A minibinder against a Rhizobium Tat pathway signal protein

We start with a 74-residue minibinder resting against exposed strands of a Tat pathway signal protein from an unclassified Rhizobium. Every structure and binding effect here is computed, not measured.

Target sequence: MMAAATLPGQLLAQEARLSVELNEVAPSEKGCKLTFVATNGLARSLDKASFEFVLFDGKGLVERMAVLDFRDLPAGKMKVRQFDLAGTKCDQVKSLLINDAPVCTGEGVAKDACMKALATGSKLPVELKG

Starting design: MSIDPSLFEGYYISDDPAAAEEFAEEMARLIRRNGREFREQGLTDAQIEARLRRLKREEPGRFYALLAEVRRAA

Structure prediction before any mutation:
């Protein structure tokens, strides 16, 4: 029973999500700083989570790939994570994809839990997919 | 290892310097182990590093994609 259900009085497991939302893309001294809001809706804390991001340019070509270390993401908590992409100009950041979660660890956390639970969004015209 | 960790700057982004160093060491190991093209040519670590630095400078998108592929092939 994997789909969201609307049956009142029985709490079907709504799919718990690990939400990663792009919140800001802003020039920095060395390049372009990305701000994400991560909300761990899983029942389990993540002691360490990292994600492989793909940056696409205006032609849709892969401009850059990077593994961003989101560190710990405690269960039920919202965290702001910022990353400085040195050498990247913000106008080169046209869209983003979370391609993989190389690290997804915590007590009782399956190796594939981060990607399976992932929900992406963006407050900006720059899309974040995953 | 003789491959300088600075080669991997910009691929793994973390506020924890020890984690970044560990990542760079693992990447260097994977490149030596999984680099069939390099092994078949008999390249030294210094020669491998020089080729990768040239790729990083001249075609950075391809460089980062190569690192991601090396990591996934492990």
């Amino acid at each position: 029973m994997m789909a969201a259900a609307t049956l009142p009085g029985q709490l079907l497991a709504q799919e718990a999500r690990l939400s990663v939302e792009l919140n800001e893309v802003a020039p920095s001294e060395k390049g372009c700083k990305l701000t994400f809001v991560a909300t761990n809706g899983l029942a389990r804390s993540l002691d360490k989570a990292s994600f492989e991001f793909v940056l696409f340019d205006g032609k849709g070509l892969v401009e850059r790939m990077a593994v961003l270390d989101f560190r710990d993401l405690p269960a039920g908590k919202m965290k702001v994570r910022q990353f400085d992409l040195a050498g990247t100009k913000c106008d080169q950041v046209k869209s983003l994809l979370i391609n993989d979660a190389p690290v997804c660890t915590g007590e009782g956390v399956a190796k594939d839990a981060c990607m399976k639970a992932l929900a992406t969004g963006s407050k900006l015209p720059v899309e974040l997919k995953g | 290892m003789s491959i300088d960790p600075s080669l991997f700057e910009g691929y793994y982004i973390s506020d924890d310097p020890a984690a970044a160093e560990e990542f760079a060491e693992e990447m260097a190991r994977l490149i030596r182990r999984n680099g069939r093209e390099f092994r078949e040519q008999g390249l030294t670590d210094a020669q491998i590093e020089a080729r990768l630095r040239r790729l990083k400078r001249e075609e950075p998108g391809r460089f980062y994609a190569l690192l991601a592929e090396v990591r996934r092939a492990a």

The binder's loop from Gly10 to Asp15 runs alongside a target strand, with Tyr11 and Ile13 making backbone hydrogen bonds to target Val67 and Asp69. The binder's fourth helix lies against target Arg64 and Met65 and forms salt bridges to target Glu52 and Asp100. Substitutions always belong to the binder, and each variant is compared with the parent sequence, the best design up to that point.

(1) We begin with Tyr64→Glu, removing a helix ring that rests on target Arg64. The substitution appears to boost predicted binding and is carried forward. Glutamate lies against target Met65 and hydrogen-bonds to its backbone, a polar anchor that probably explains the gain.

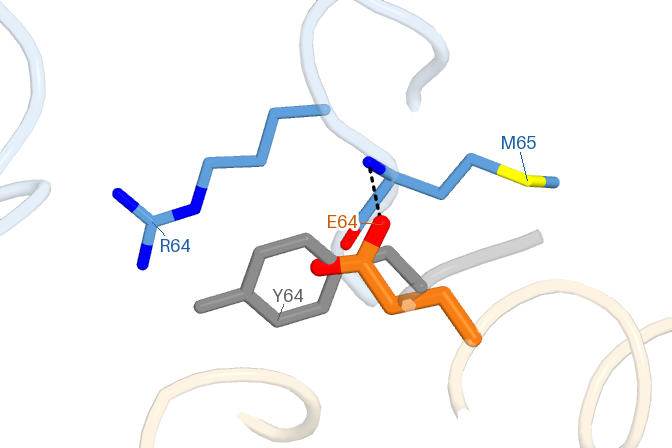
Tyr64→Glu beside target Arg64 and Met65, with the old side chain gray, the new one orange and target residues blue. Dashes in these pictures mark polar contacts in a single prediction; the discussion ignores those that don't recur across predictions.

(2) Asp16→Gln changes a loop residue that only grazes target Asp69. The computed verdict is neutral, so the parent stays. Glutamine reaches target Arg71, and binder Asp15 bridges to that arginine, apparently to little effect.

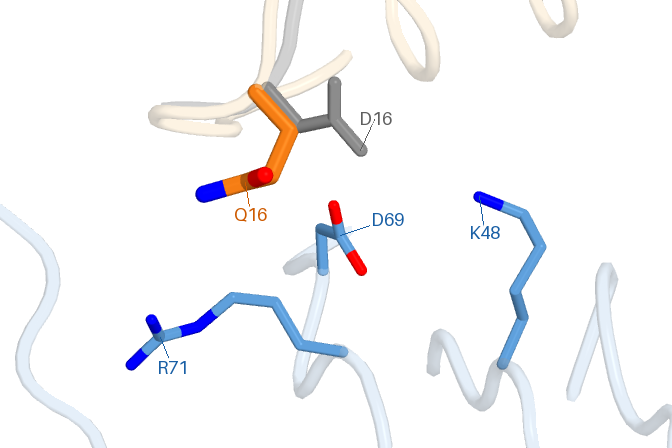
Asp16→Gln near target Lys48, Asp69 and Arg71.

(3) Gly10→Trp adds a large ring where the loop backbone hydrogen-bonds to target Arg64. This variant is predicted to bind worse than the parent. Tryptophan keeps the bond and leans on the arginine, but binder Glu64 loses target Met65 and binder Arg71 loses target Asp100. The bulk may disturb how the helix sits.

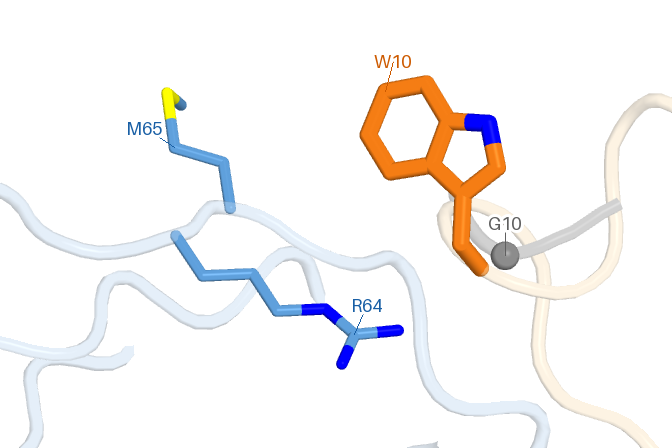
Gly10→Trp near target Arg64 and Met65.

(4) Ile13→Ala trims a loop side chain nestled against target Leu68 and Phe83. Our model estimates that binding diminishes. The backbone bonds survive, but the Leu68 contact goes and binder Tyr11 loses several contacts. A methyl group is probably too small for this hydrophobic patch.

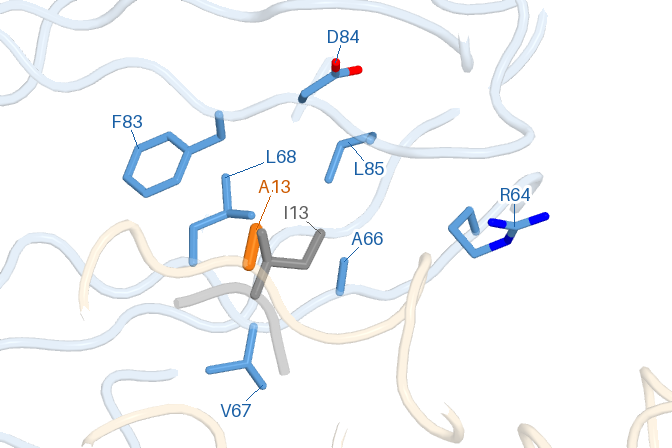
Ile13→Ala near target Leu68, Phe83 and Leu85.

(5) Tyr12→Phe removes the hydroxyl from a ring that covers target Val67 and Asp69 and hydrogen-bonds to the latter. Predicted binding improves, and this becomes the parent. The ring keeps both packing contacts without the hydrogen bond. Perhaps that bond never repaid the cost of stripping water from the hydroxyl.

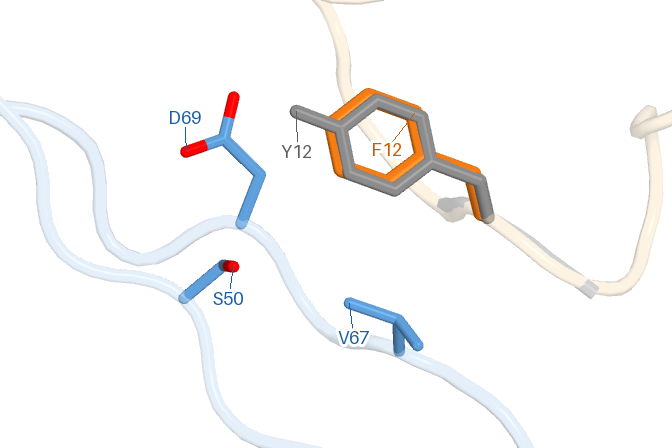
Tyr12→Phe near target Ser50, Val67 and Asp69.

(6) Phe12→Tyr/Asp15→Met/Glu64→Asp alters that ring, a salt bridge to target Arg71 and the anchor on target Met65. The computed verdict is a large loss. Tyrosine regains its hydrogen bond, methionine finds no lasting partner, and aspartate, probably too short, only brushes Met65. We cannot apportion the loss among them.

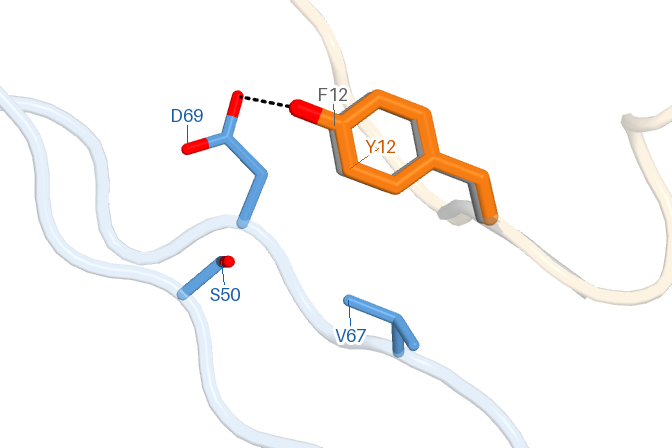
Phe12→Tyr near target Ser50, Val67 and Asp69.

(7) In Tyr11→Asp/Glu22→Asn/Ala68→Gly, the outgoing tyrosine touches target Glu52 and Met65 through Val67, the first-helix glutamate pairs with target Lys48, and the alanine meets target Met65. The variant is predicted to perform far worse than the parent. At these positions only the backbone pairing with Val67 remains, and binder Glu64 also lets go. Shedding so much contact at once is the likely cause.

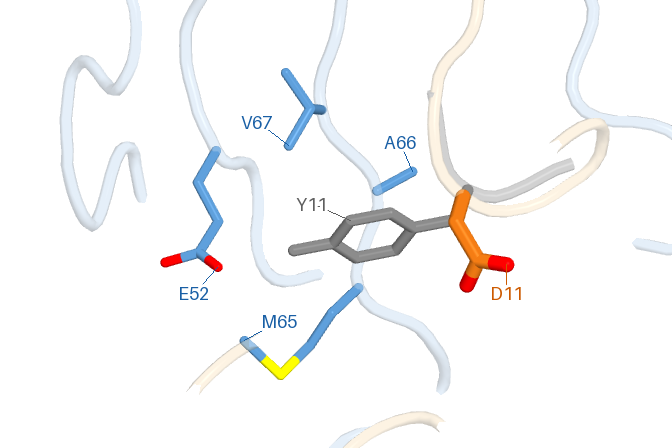
Tyr11→Asp near target Glu52, Met65, Ala66 and Val67.

(8) Gly61→Leu/Ala68→Asn/Glu69→Arg changes three fourth-helix residues, of which only the alanine holds a contact, with target Met65. Our model estimates stronger binding, and all three are carried forward. Leucine settles on target Val62 and Arg64, asparagine meets target Glu52, and arginine has no stable partner. The added packing may outweigh the contacts binder Tyr11 loses with Glu52 and Met65, though this variant cannot single out one substitution.

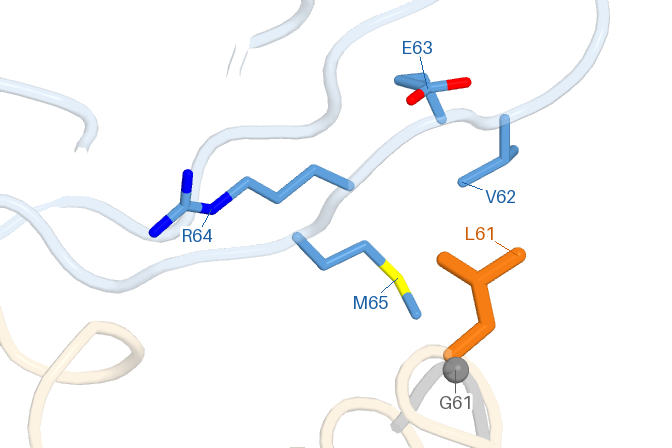
Gly61→Leu near target Val62, Glu63, Arg64 and Met65.

(9) Gly10→Ala adds just a methyl group where the backbone bonds to target Arg64. It appears to compromise predicted binding. The bond persists, so contacts offer no explanation. Since tryptophan also loses ground, the loop may need a backbone shape that glycine adopts most easily.

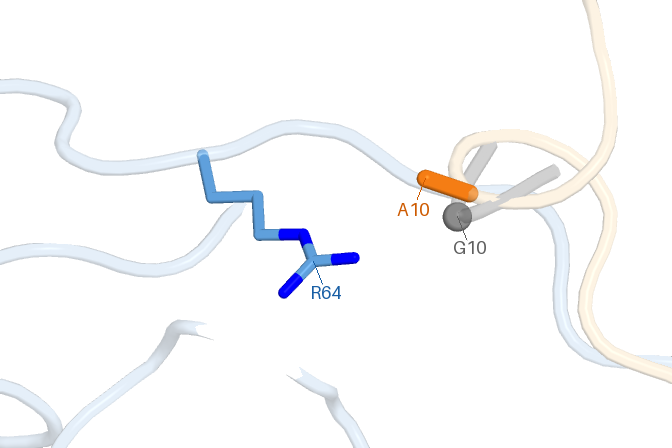
Gly10→Ala beside target Arg64.

(10) Phe12→Tyr/Leu61→Gly/Glu64→Tyr restores starting residues at positions touching target Val67 and Asp69, Val62 and Arg64, and Met65, respectively. The computed verdict is a large loss. Tyr12 recovers its hydrogen bond, but glycine makes no contact and Tyr64 touches Met65 without bonding to it. These setbacks plausibly add up.

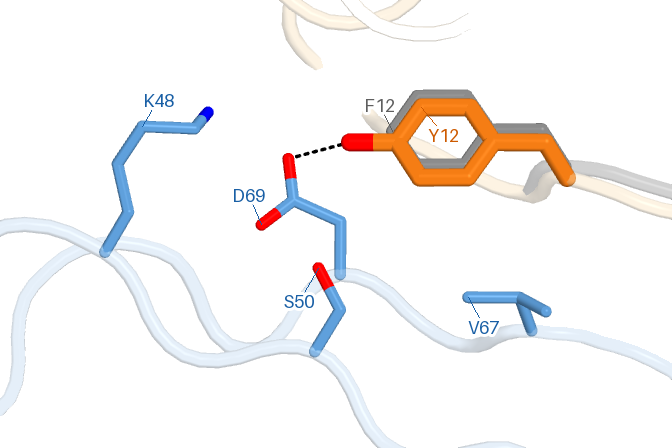
Phe12→Tyr near target Lys48, Ser50, Val67 and Asp69.

(11) Ser14→Glu/Glu64→Ser/Arg71→Lys replaces a hydrogen-bond partner of target Asp69, the anchor on target Met65, and an arginine that pairs with target Glu52 and rests on Pro102. Predicted binding falls far below the parent's. No reliable bound arrangement emerges, so we cannot read new contacts. Repulsion between the new glutamate and Asp69 is one guess.

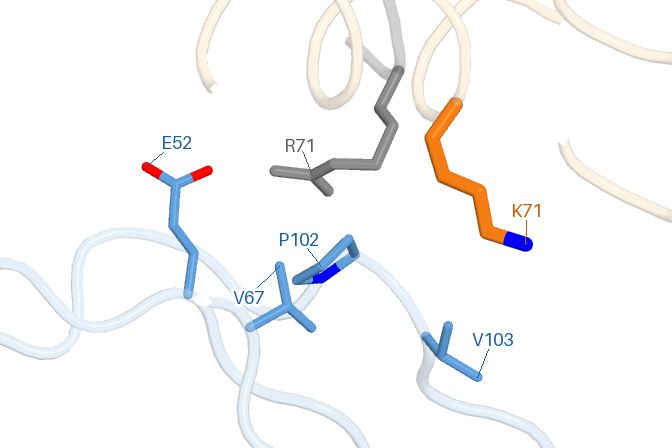
Arg71→Lys near target Glu52, Val67, Pro102 and Val103.

(12) Ile13→Val/Glu64→Tyr/Asn68→Asp changes the residues on the target's hydrophobic patch, its Met65 and its Glu52. Our model estimates weaker binding. Valine keeps isoleucine's partners, but tyrosine lacks the bond to Met65, and aspartate brings negative charge close to Glu52. Either of those two could hurt.

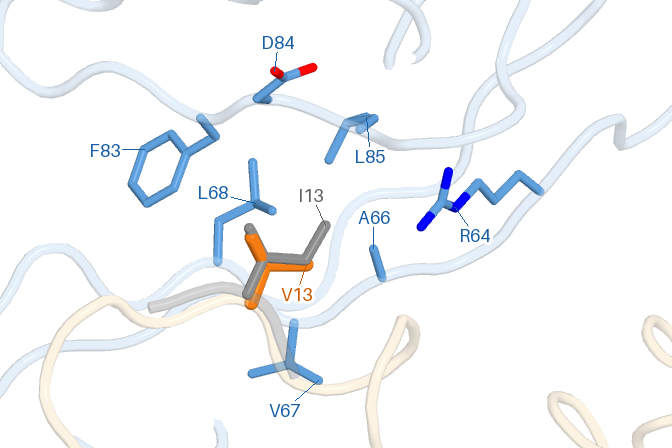
Ile13→Val near target Leu68, Phe83 and Leu85.

(13) Arg72→Lys swaps a helix residue that forms salt bridges with target Glu52 and Asp100. It appears neutral in the prediction, and the parent stays. Lysine keeps the Glu52 bridge and still touches Asp100, suggesting that either positive side chain can serve.

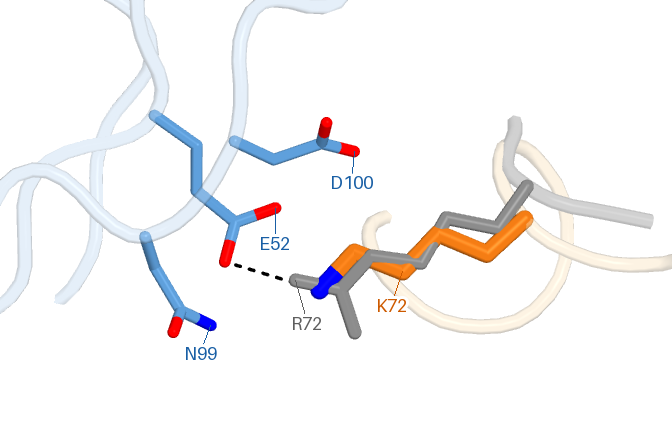
Arg72→Lys near target Glu52, Asn99 and Asp100.

(14) Leu61→Gly, on its own, removes the side chain lying on target Val62 and Arg64. The computed verdict is a loss. Those contacts vanish, and binder Asn68 and Arg71 slip from target Glu52 and Pro102, respectively. So leucine contributes in its own right, probably by seating the helix.

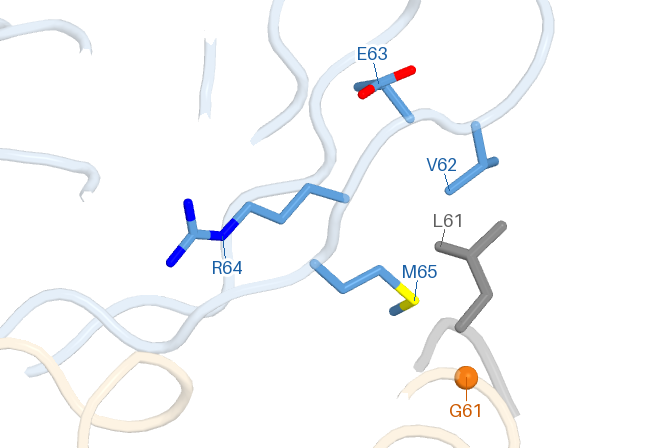
Leu61→Gly near target Val62, Glu63, Arg64 and Met65.

(15) Ile13→Val/Leu61→Gly/Asn68→Ala shrinks the residues on the target's hydrophobic patch, its Val62 and Arg64, and its Glu52. This variant is predicted to trail the parent. Valine again holds its contacts and alanine returns to target Met65, but binder Arg72 loses its bridge to Glu52. The missing leucine could be explanation enough.

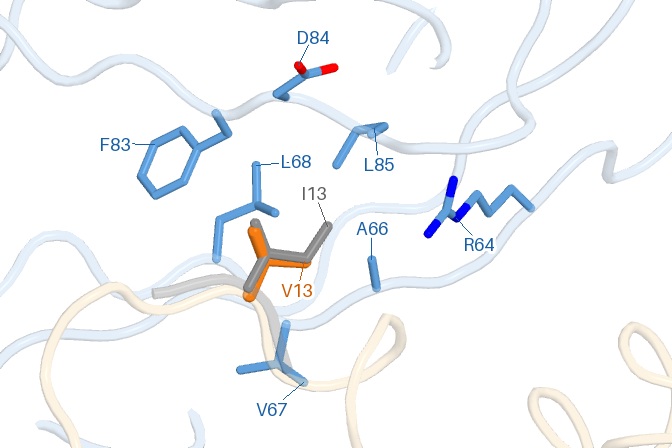
Ile13→Val near target Val67, Leu68, Phe83 and Leu85.

(16) Glu64→Tyr alone replaces the residue bonded to the backbone of target Met65. Our model estimates that binding drops. The ring covers target Arg64 and Met65, and binder Tyr11 and Asn68 gain hydrogen bonds to target Glu52, while binder Arg72 loses its bridge there. The new contacts seem a poor trade for glutamate's anchor.

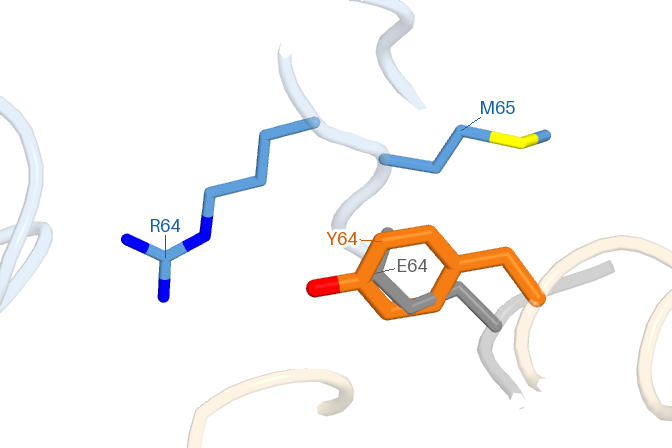
Glu64→Tyr beside target Arg64 and Met65.

(17) Ile13→Tyr enlarges the side chain on target Leu68, Phe83 and Leu85. It appears to weaken predicted binding. Tyrosine keeps every partner, adds target Ala66 and hydrogen-bonds to target Arg64, so the contacts do not account for the result. The patch may prefer a compact, nonpolar shape.

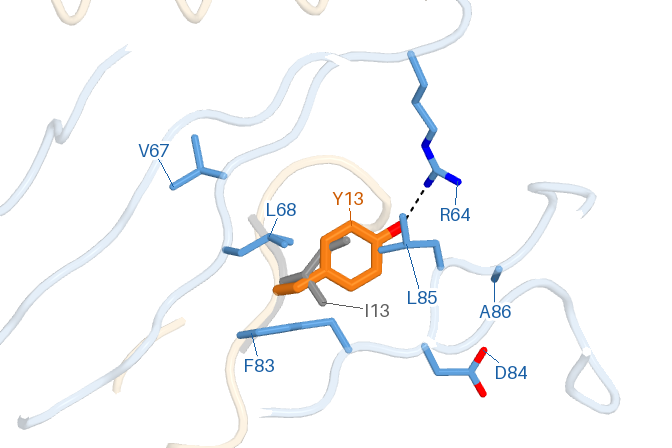
Ile13→Tyr near target Arg64, Leu68, Phe83 and Leu85.

(18) Asp15→Glu lengthens a loop residue that now only skims target Arg71. The computed verdict is neutral, and the parent stays. Glutamate forms a salt bridge to that arginine, but pairs at an interface's edge often add little, perhaps because water competes for them.

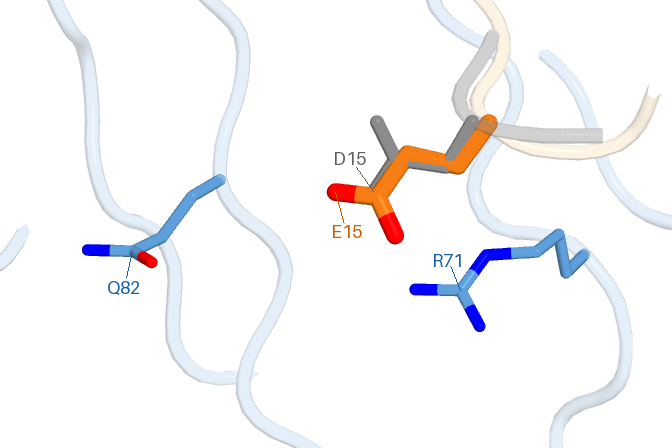
Asp15→Glu near target Arg71 and Gln82.

(19) Glu22→Asp/Glu64→Tyr/Arg72→Ile changes the partners of target Lys48, of Met65, and of Glu52 and Asp100. The variant is predicted to bind worse than the parent. Aspartate preserves the Lys48 bridge, tyrosine again lacks the backbone bond, and isoleucine loses both acidic partners. Since Glu64→Tyr is unfavorable by itself, isoleucine's share is uncertain.

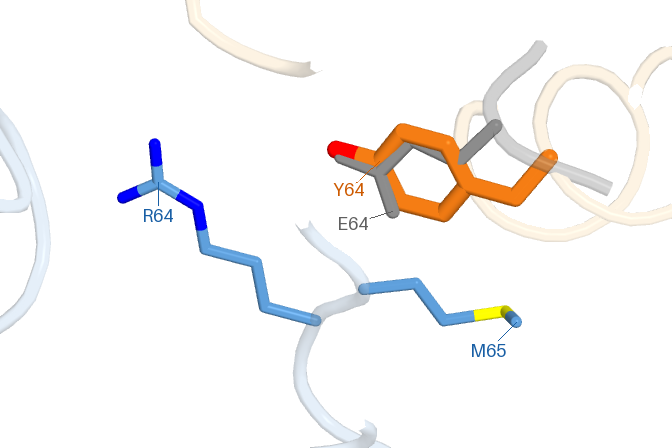
Glu64→Tyr beside target Arg64 and Met65.

The best design overall is variant 8, carrying Tyr12→Phe/Gly61→Leu/Tyr64→Glu/Ala68→Asn/Glu69→Arg. It is predicted to bind far better than the start, with a confidently modelled interface.

Final design: MSIDPSLFEGYFISDDPAAAEEFAEEMARLIRRNGREFREQGLTDAQIEARLRRLKREEPLRFEALLNRVRRAA

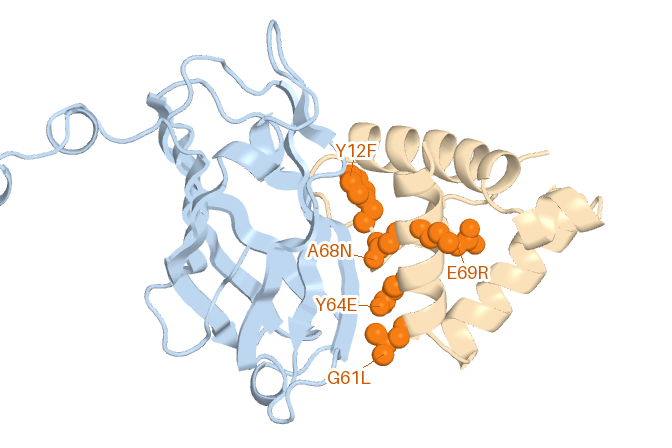
The final complex, with the target pale blue, the binder pale orange and side chains that differ from the start as orange spheres.

So what does this target want? In the binder's loop, the predictions favor backbone pairing with target Val67 and Asp69, glycine at 10, phenylalanine over tyrosine at 12, and isoleucine at 13 against target Leu68, Phe83 and Leu85. On the helix, they favor leucine at 61 against target Val62 and Arg64, glutamate at 64 to reach the backbone of target Met65, and arginine or lysine at 72 facing target Glu52 and Asp100. Binder Tyr11, Ser14, Glu22, Asn68 and Arg71 complete the interface, though none is tested alone.

The predictions argue against adding a side chain at binder position 10, putting alanine or tyrosine at 13, and giving up Leu61 or Glu64. More tentatively, they discourage acidic residues next to target Glu52 or Asp69. Extra contacts with target Arg71 bring no clear predicted benefit.